Recognition of a Chloroflexota nucleotidyltransferase domain-containing protein by a minibinder

The target, a nucleotidyltransferase domain-containing protein from Chloroflexota, had this sequence: MKAMALPRQTRARPRGFPPVAKTLPPAIERLVSELKPEKIILFGSYAYGEPTPDSDVDLLIVMRTRAKAIERYVAVSNILYPRDFPVDIIVKTPKEIKDAARKKSNFFLREIMAKGKVLYERPR

The starting design was a helical minibinder of 75 residues: SSYDLFMYALDRIYEEYIILKVKSKSRIRFAIRELRKLKALAEEQLPEEGDPEALAAFKAAVEKAIARLEKRLAQ

Predicted starting complex, target first:
């Protein structure tokens, strides 16, 4: 079993849930198995901030898909059911990430790509 | 139409273990945040499908669900 390297912030416990360090690795394994993503990136307070008991776990999933945004949301929600942590999911294609990097106005995605912790990356 | 999929997602958030199994205010607040995100997603996606009545109906359903959850927070 490969141990997942997690930021120290994931030792924190969301209100009403176990510590994120305990619940996140099995959830990532399910996401990888079901979606076959290119990359999963942890961002926000659990990656490089100071999480509070009310903070969400913020994940960016990079995957190849033609699905619309709601279809991506439902697929991820079903995989993570029942939820073991409060989660905020963003799903983008590699093209959408590349296009955002070329548009200087998309600071949000650029910050995630620069500061986020890569939890999974598809082998070449 | 994506409308049915949006309604499915709304029902899942509202009925998920957060509301039926626990009275935790933090889980209710989580559900409200998810409903707001879903509304924002619908505002981006449903108009491009050429069904503005679907967006209005979905937004009304979301606001009703949020109002019910906010009422519970006030207890």
């Amino acid at each position: 079993m490969k141990a997942m390297a997690l930021p120290r912030q994931t030792r924190a416990r969301p209100r009403g849930f176990p510590p994120v360090a305990k619940t996140l690795p099995p959830a990532i394994e399910r996401l990888v198995s079901e979606l076959k993503p290119e990359k999963i990136i942890l961002f926000g307070s659990y990656a490089y901030g100071e999480p509070t008991p009310d903070s969400d776990v913020d994940l960016l999933i990079v995957m190849r898909t033609r699905a619309k945004a709601i279809e991506r949301y439902v697929a991820v929600s079903n995989i993570l059911y029942p939820r073991d942590f409060p989660v905020d999911i963003i799903v983008k294609t590699p093209k959408e990430i590349k296009d955002a990097a070329r548009k200087k106005s998309n600071f949000f995605l650029r910050e995630i790509m620069a500061k986020g912790k890569v939890l999974y990356e598809r082998p070449r | 139409s994506s409308y049915d999929l949006f309604m499915y997602a709304l029902d899942r958030i509202y009925e998920e273990y957060i509301i039926l199994k626990v009275k935790s205010k933090s889980r209710i607040r989580f559900a409200i945040r998810e409903l707001r995100k879903l509304k924002a997603l619908a505002e981006e996606q449903l108009p491009e499908e050429g069904d503005p009545e679907a967006l209005a109906a979905f937004k009304a359903a979301v606001e009703k669900a949020i109002a019910r959850l906010e009422k519970r927070l006030a207890q």

The site combined a target helix bearing A69, I70, E71, Y73, V74 and N78, a strand running from V87 to I90, and loop residues including R15, D56, K68, Y81, R83 and P86. The binder met this mixed nonpolar and charged surface with its first two helices. No binding measurements entered this account, and every structure and effect was predicted. Each variant was made from the incumbent, the best design up to that point, and compared with it.

The first variant carried F6L, replacing a ring in the binder's first helix that rested against target I70. In essence, the substitution pushed predicted binding sharply downward. Leucine still reached I70, but binder Y8 lost target V74 and N78, and binder A9 lost target Y73. Although other contacts formed, the ring may have been needed to seat this helix.

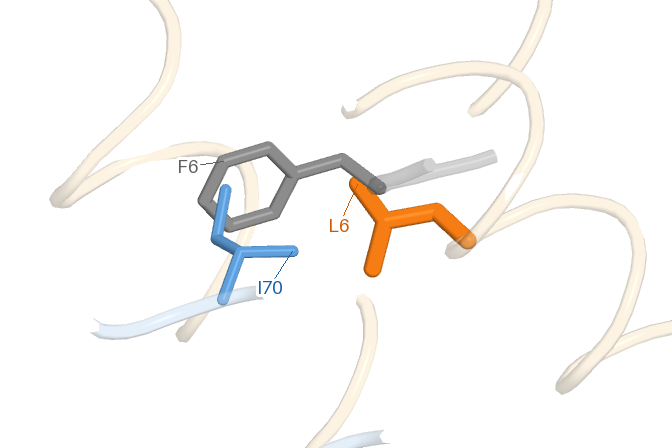
F6L is shown beside target I70, with the old side chain gray, the new one orange and target residues blue. Each close-up shows one of several predicted models, with close polar atoms joined by dashes; the description keeps to bonds found in a majority of the models.

E49L removed a glutamate in the binder's second helix that formed a salt bridge with target K68. Bearing this substitution, the binder was predicted to bind much less strongly. Leucine found no lasting partner, which suggested that the charge pair helped secure this end of the helix.

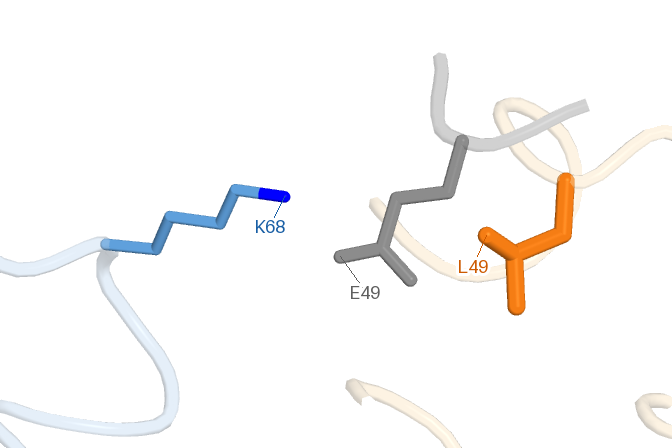
E49L is shown with target K68.

I13W enlarged a first-helix residue that only grazed target Y73. For this variant, the computed strength of binding shrank. Tryptophan hydrogen-bonded to Y73 and lay against target R83, while binder E34 lost its links to both and binder R12 left target Y81. The bulky ring apparently disturbed its surroundings more than its own contacts repaid.

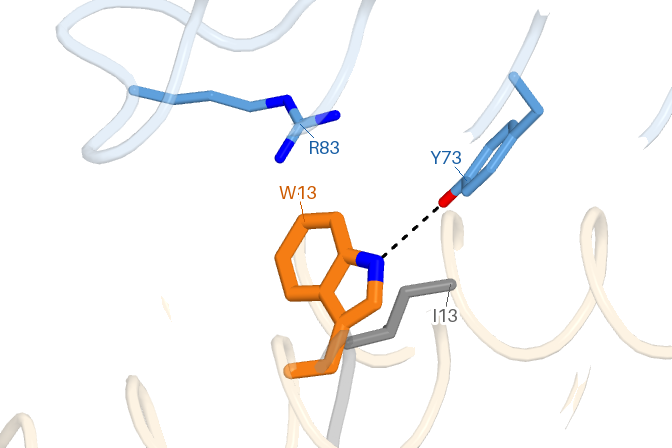
I13W is shown with target Y73 and R83.

E34L replaced the second-helix glutamate that hydrogen-bonded to target Y73 and paired with target R83. The substitution moved predicted binding essentially nowhere, and the starting design remained the incumbent. Leucine leaned on R83, and binder F30 reached target V87. Nonpolar contact perhaps made up for polar bonds whose net value was modest, since a carboxylate pays to shed water.

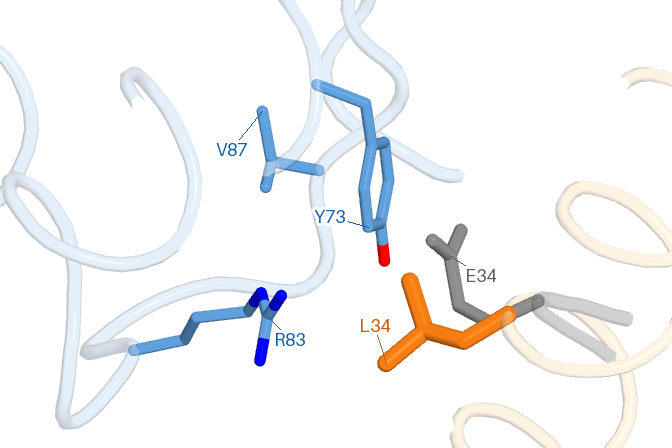
E34L is shown with target Y73, R83 and V87.

The next variant combined E34Y, at that same partner of target Y73 and R83, with Q45D. Binder Q45, farther along the second helix, had touched target K68 and I70 and hydrogen-bonded to the backbone of A69 and I70. Bearing both substitutions, the binder was expected to bind far less strongly. No reliable pose emerged. A crowded tyrosine or an aspartate unable to donate hydrogen bonds could have been responsible, but their effects could not be separated.

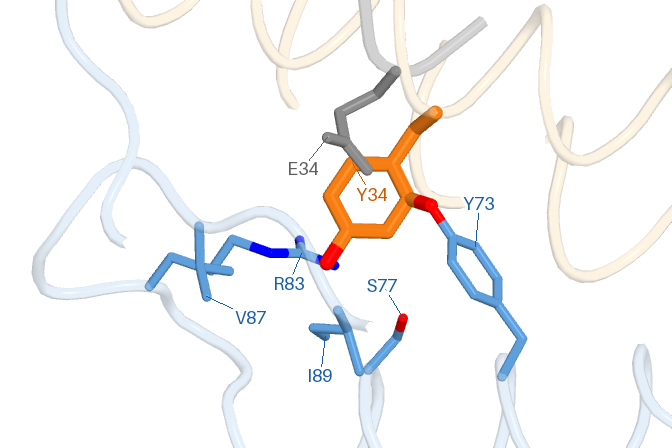
E34Y is shown with target Y73, S77, R83, V87 and I89.

E49H put histidine in place of the binder's salt bridge partner for target K68. For this variant, modelled binding strength fell steeply. Histidine made no stable target contact, and binder Q45 exchanged its packing against K68 for target A69. Polarity alone seemed no replacement for the negative charge.

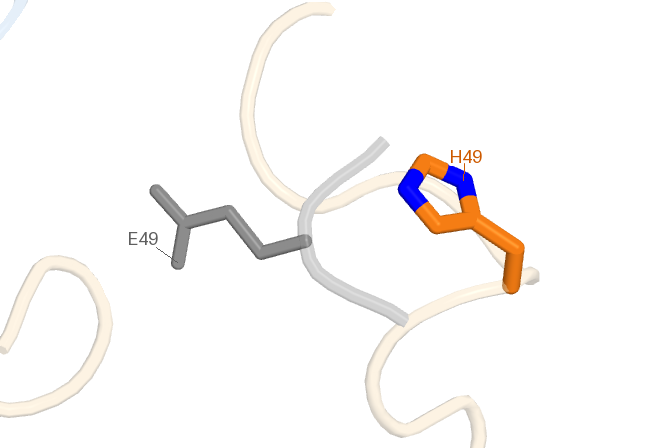
E49H is shown with the old binder laid onto the new pose and no target residue near enough to draw.

Q45L removed the binder amide that bonded to the backbone of target A69 and I70. The substitution pushed predicted binding downward. Leucine still touched both residues, but its side chain could form no hydrogen bonds. Backbone groups at the start of a helix often lack partners, which probably explained why glutamine suited this spot.

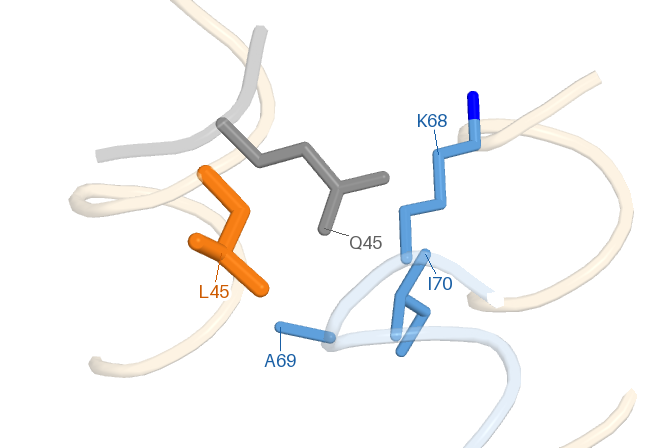
Q45L is shown with target K68, A69 and I70.

F6E exchanged the binder ring lying on target I70 for a carboxylate. With this substitution, the binder was predicted to hold the target far less strongly. It could not be placed with confidence, so no new contacts could be read. A charge was presumably a poor neighbour for the isoleucine's hydrocarbon surface.

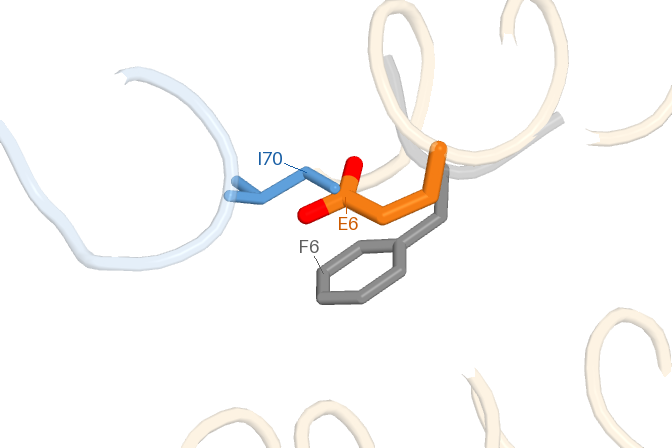
F6E is shown near target I70, with the variant laid onto the earlier design's pose.

L20P altered the loop between the binder's first two helices, where leucine had no sustained contact with the target. For this variant, the predicted strength of binding grew, and it became the incumbent. Proline also stayed clear of the target, but binder F30 gained target V87, and binder L41 moved from target A69 and I70 to Y73. Proline restricts the backbone and may have adjusted how the helices were presented, although the contacts did not establish this.

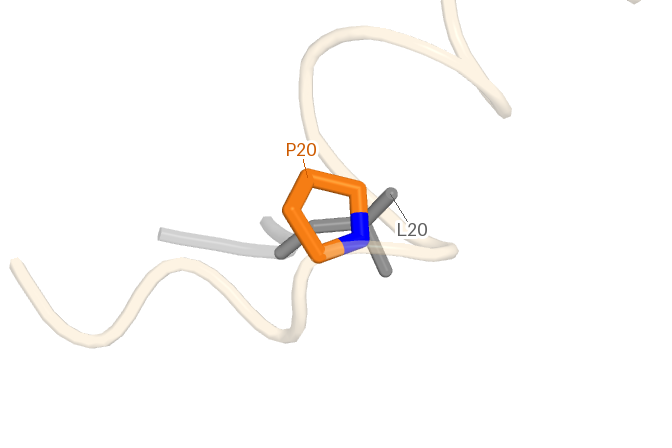
L20P is shown with no target residue near enough to draw.

On the incumbent now carrying P20, F30Y added a hydroxyl to a second-helix ring that lay against target R83, P86 and V87. Basically, the substitution left computed binding where it was, and it was not retained. Tyrosine kept the packing and added hydrogen bonds to R83 and the backbone of V87. These may only have repaid the hydroxyl's lost bonds to water.

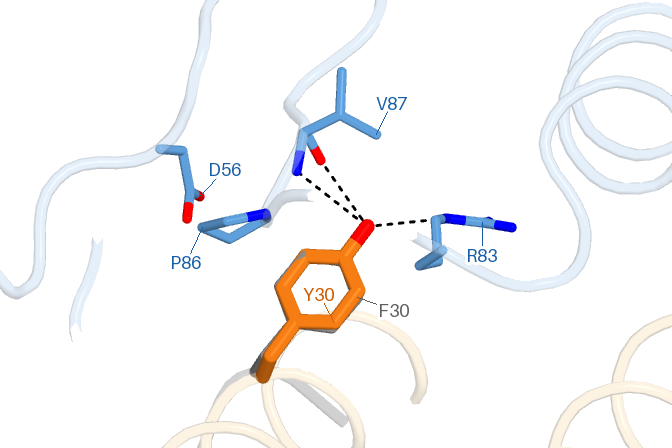
F30Y is shown with target D56, R83, P86 and V87.

F6L was then made in the P20 background, where the phenylalanine still touched target I70. Bearing this substitution, the binder bound less strongly in the prediction. Leucine kept I70, but binder A9 again lost target Y73, and binder E16 lost its salt bridge to target R83. As before, the ring appeared to support contacts beyond its own.

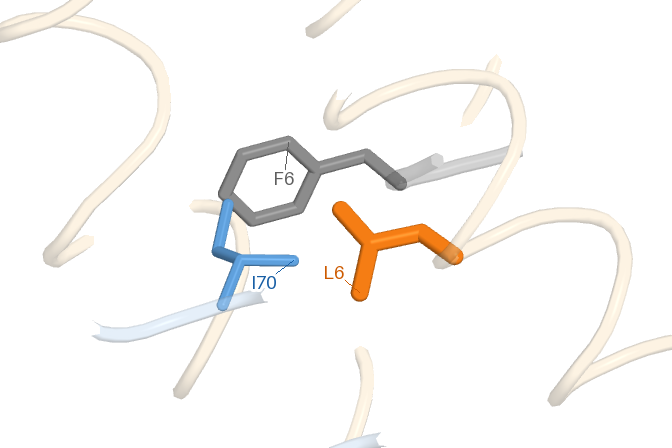
F6L is shown with target I70.

Another variant paired F6L with Q45F, changing two binder neighbours of target I70, the second also bonded to the target backbone. For this variant, expected binding strength shrank greatly. Both new side chains touched I70, and F45 touched target A69, but the backbone bonds disappeared and binder Y8 lost target V74 and N78. Both substitutions plausibly contributed, though Q45F was not examined alone.

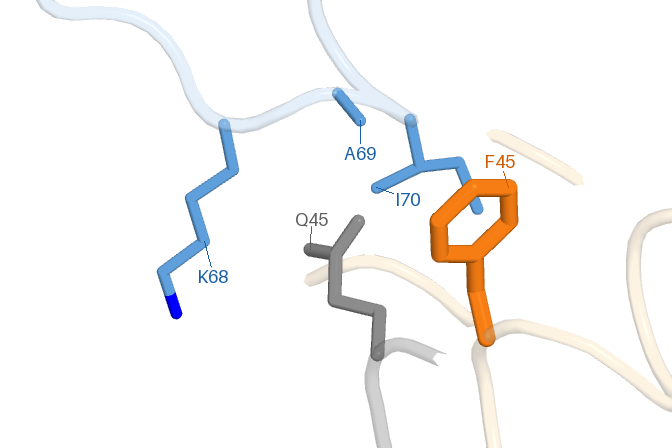
Q45F is shown with target K68, A69 and I70.

R27Y changed an arginine early in the binder's second helix that bonded to the backbone of target G16 and rested on target F17. The substitution pushed predicted binding neither up nor down to any clear extent, and was set aside. Tyrosine preserved both interactions and added packing against G16, suggesting that this position did not require a positive charge.

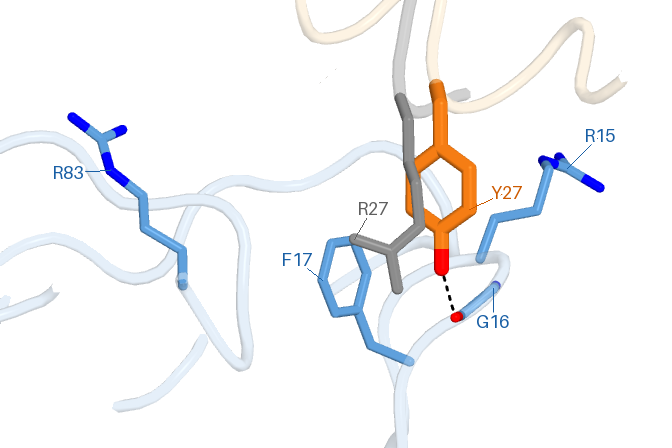
R27Y is shown with target R15, G16, F17 and R83.

Q45L was also made in the P20 background, where glutamine still touched target K68 and I70 and bonded to the backbone of A69 and I70. Bearing it, the binder was computed to bind much less strongly. Leucine retained only the packing against I70, and binder E16 lost its pairing with target R83. The missing amide was again the likeliest cause.

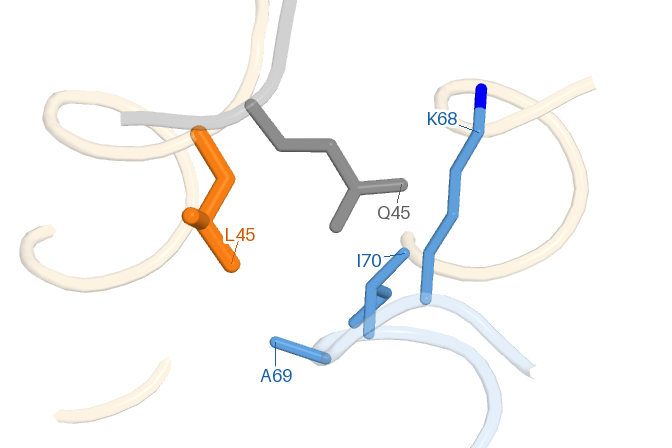
Q45L is shown beside target K68, A69 and I70.

L5Y replaced a first-helix leucine nestled among target I70, E71 and V74. For this variant, predicted binding strength declined. Tyrosine touched the same residues, so the contacts did not explain the loss. Its longer, flat side chain may simply have fitted less well.

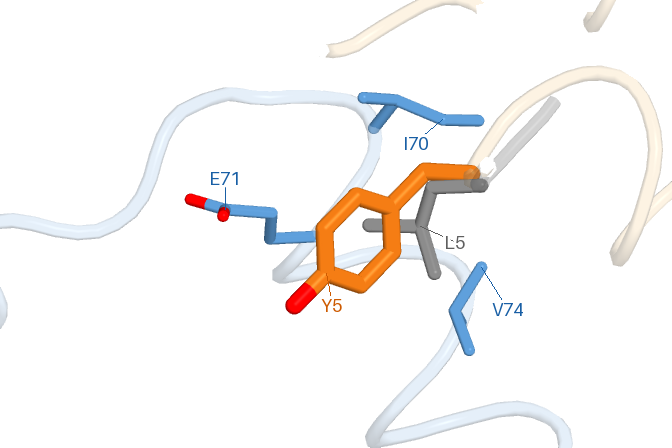
L5Y is shown with target I70, E71 and V74.

E34Q neutralised the binder glutamate linked to target Y73 and R83 while nearly preserving its shape. The substitution pushed modelled binding upward and joined L20P in the incumbent. Glutamine only brushed those residues, while binder F30 gained target D56 and binder R33 bonded to the backbone of target D54. Given that leucine had been tolerated, the salt bridge seemed dispensable. An amide perhaps cost less to bury than a charge while still suiting polar neighbours.

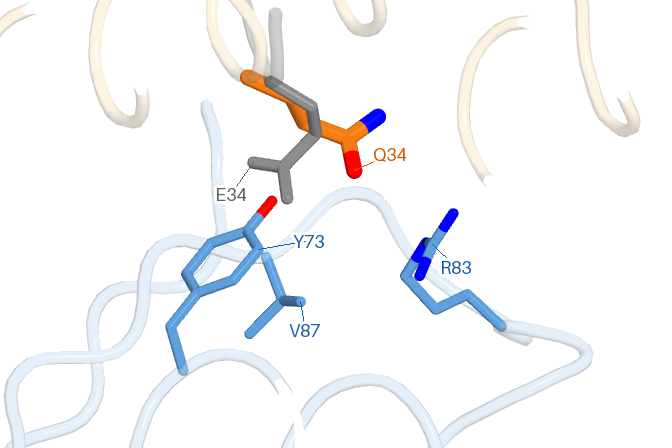
E34Q is shown with target Y73, R83 and V87.

F30K substituted lysine for the binder ring that now spanned target D56, R83, P86 and V87. Bearing this substitution, the binder was predicted to bind far less strongly. Lysine formed a salt bridge with D56 but gave up the other partners, and the pose shifted. A flexible charged chain apparently could not replace the broad face of a ring.

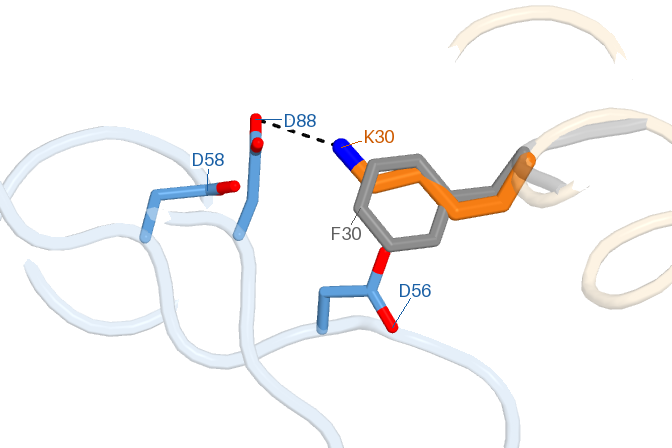
F30K is shown with target D56, D58 and D88, with the old binder laid onto the new pose.

F30Y was next combined with P52E. Binder F30 lay against target D56, R83, P86 and V87, whereas P52, in the binder's third helix, had no regular target partner. For this variant, the predicted strength of binding grew, and it became the incumbent. Tyrosine kept the packing and bonded to the V87 backbone, binder Q34 gained a hydrogen bond to target Y73, and E52 stayed off the interface. F30Y alone had made little difference before Q34 was present, so the gain could have come from P52E, from cooperation between Y30 and Q34, or from both.

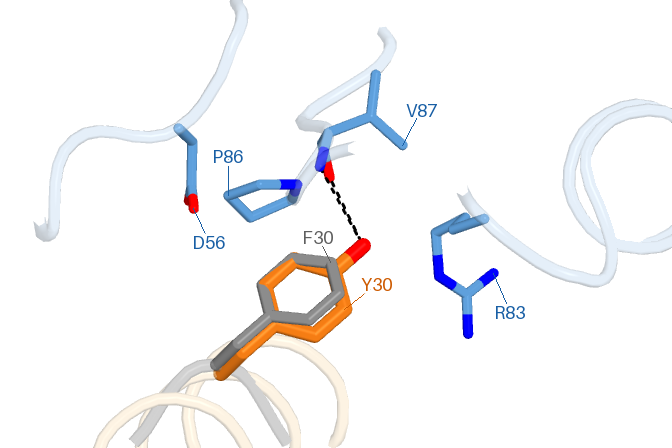
F30Y is shown among target D56, R83, P86 and V87.

The best design overall carried L20P, F30Y, E34Q and P52E. It had a confidently modelled interface and was predicted to bind far better than the starting design.

Its sequence was: SSYDLFMYALDRIYEEYIIPKVKSKSRIRYAIRQLRKLKALAEEQLPEEGDEEALAAFKAAVEKAIARLEKRLAQ

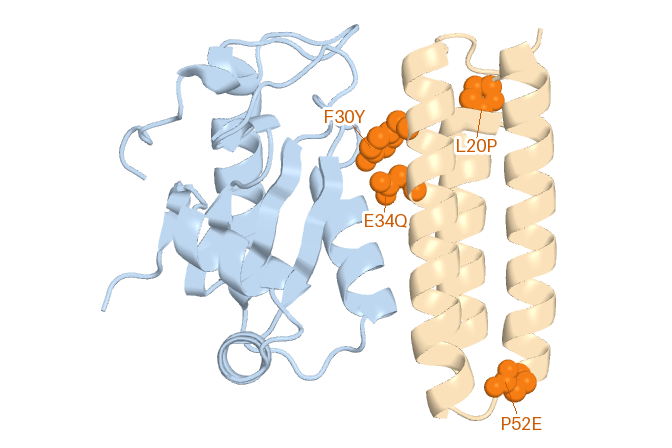
The whole final complex is shown with the target pale blue, the binder pale orange and side chains that differ from the start as orange spheres.

Taken together, the predictions favored a binder that held the region around target K68 to I70 with four side chains: leucine at binder position 5, phenylalanine at 6, glutamine at 45 for the exposed backbone, and glutamate at 49 for the lysine. Across the site, they favored an aromatic ring at binder position 30 against target R83, P86 and V87, and a neutral amide at 34 beside target Y73. Proline suited the binder's loop at 20, while position 27 accepted arginine or tyrosine. The final model also placed binder A9, K37, L38 and L41 around target Y73 and paired binder E16, R33 and K37 with target R83, D56 and D88, respectively, although these binder positions were never varied.

The predictions disfavored replacing the binder's ring at 6 with leucine or a charge, replacing the ring at 30 with lysine, giving up the amide at 45 or the acid at 49, and introducing large aromatic side chains at 5 or 13. They favored keeping those anchors intact and judging each new hydrogen bond or salt bridge against the contacts it displaced.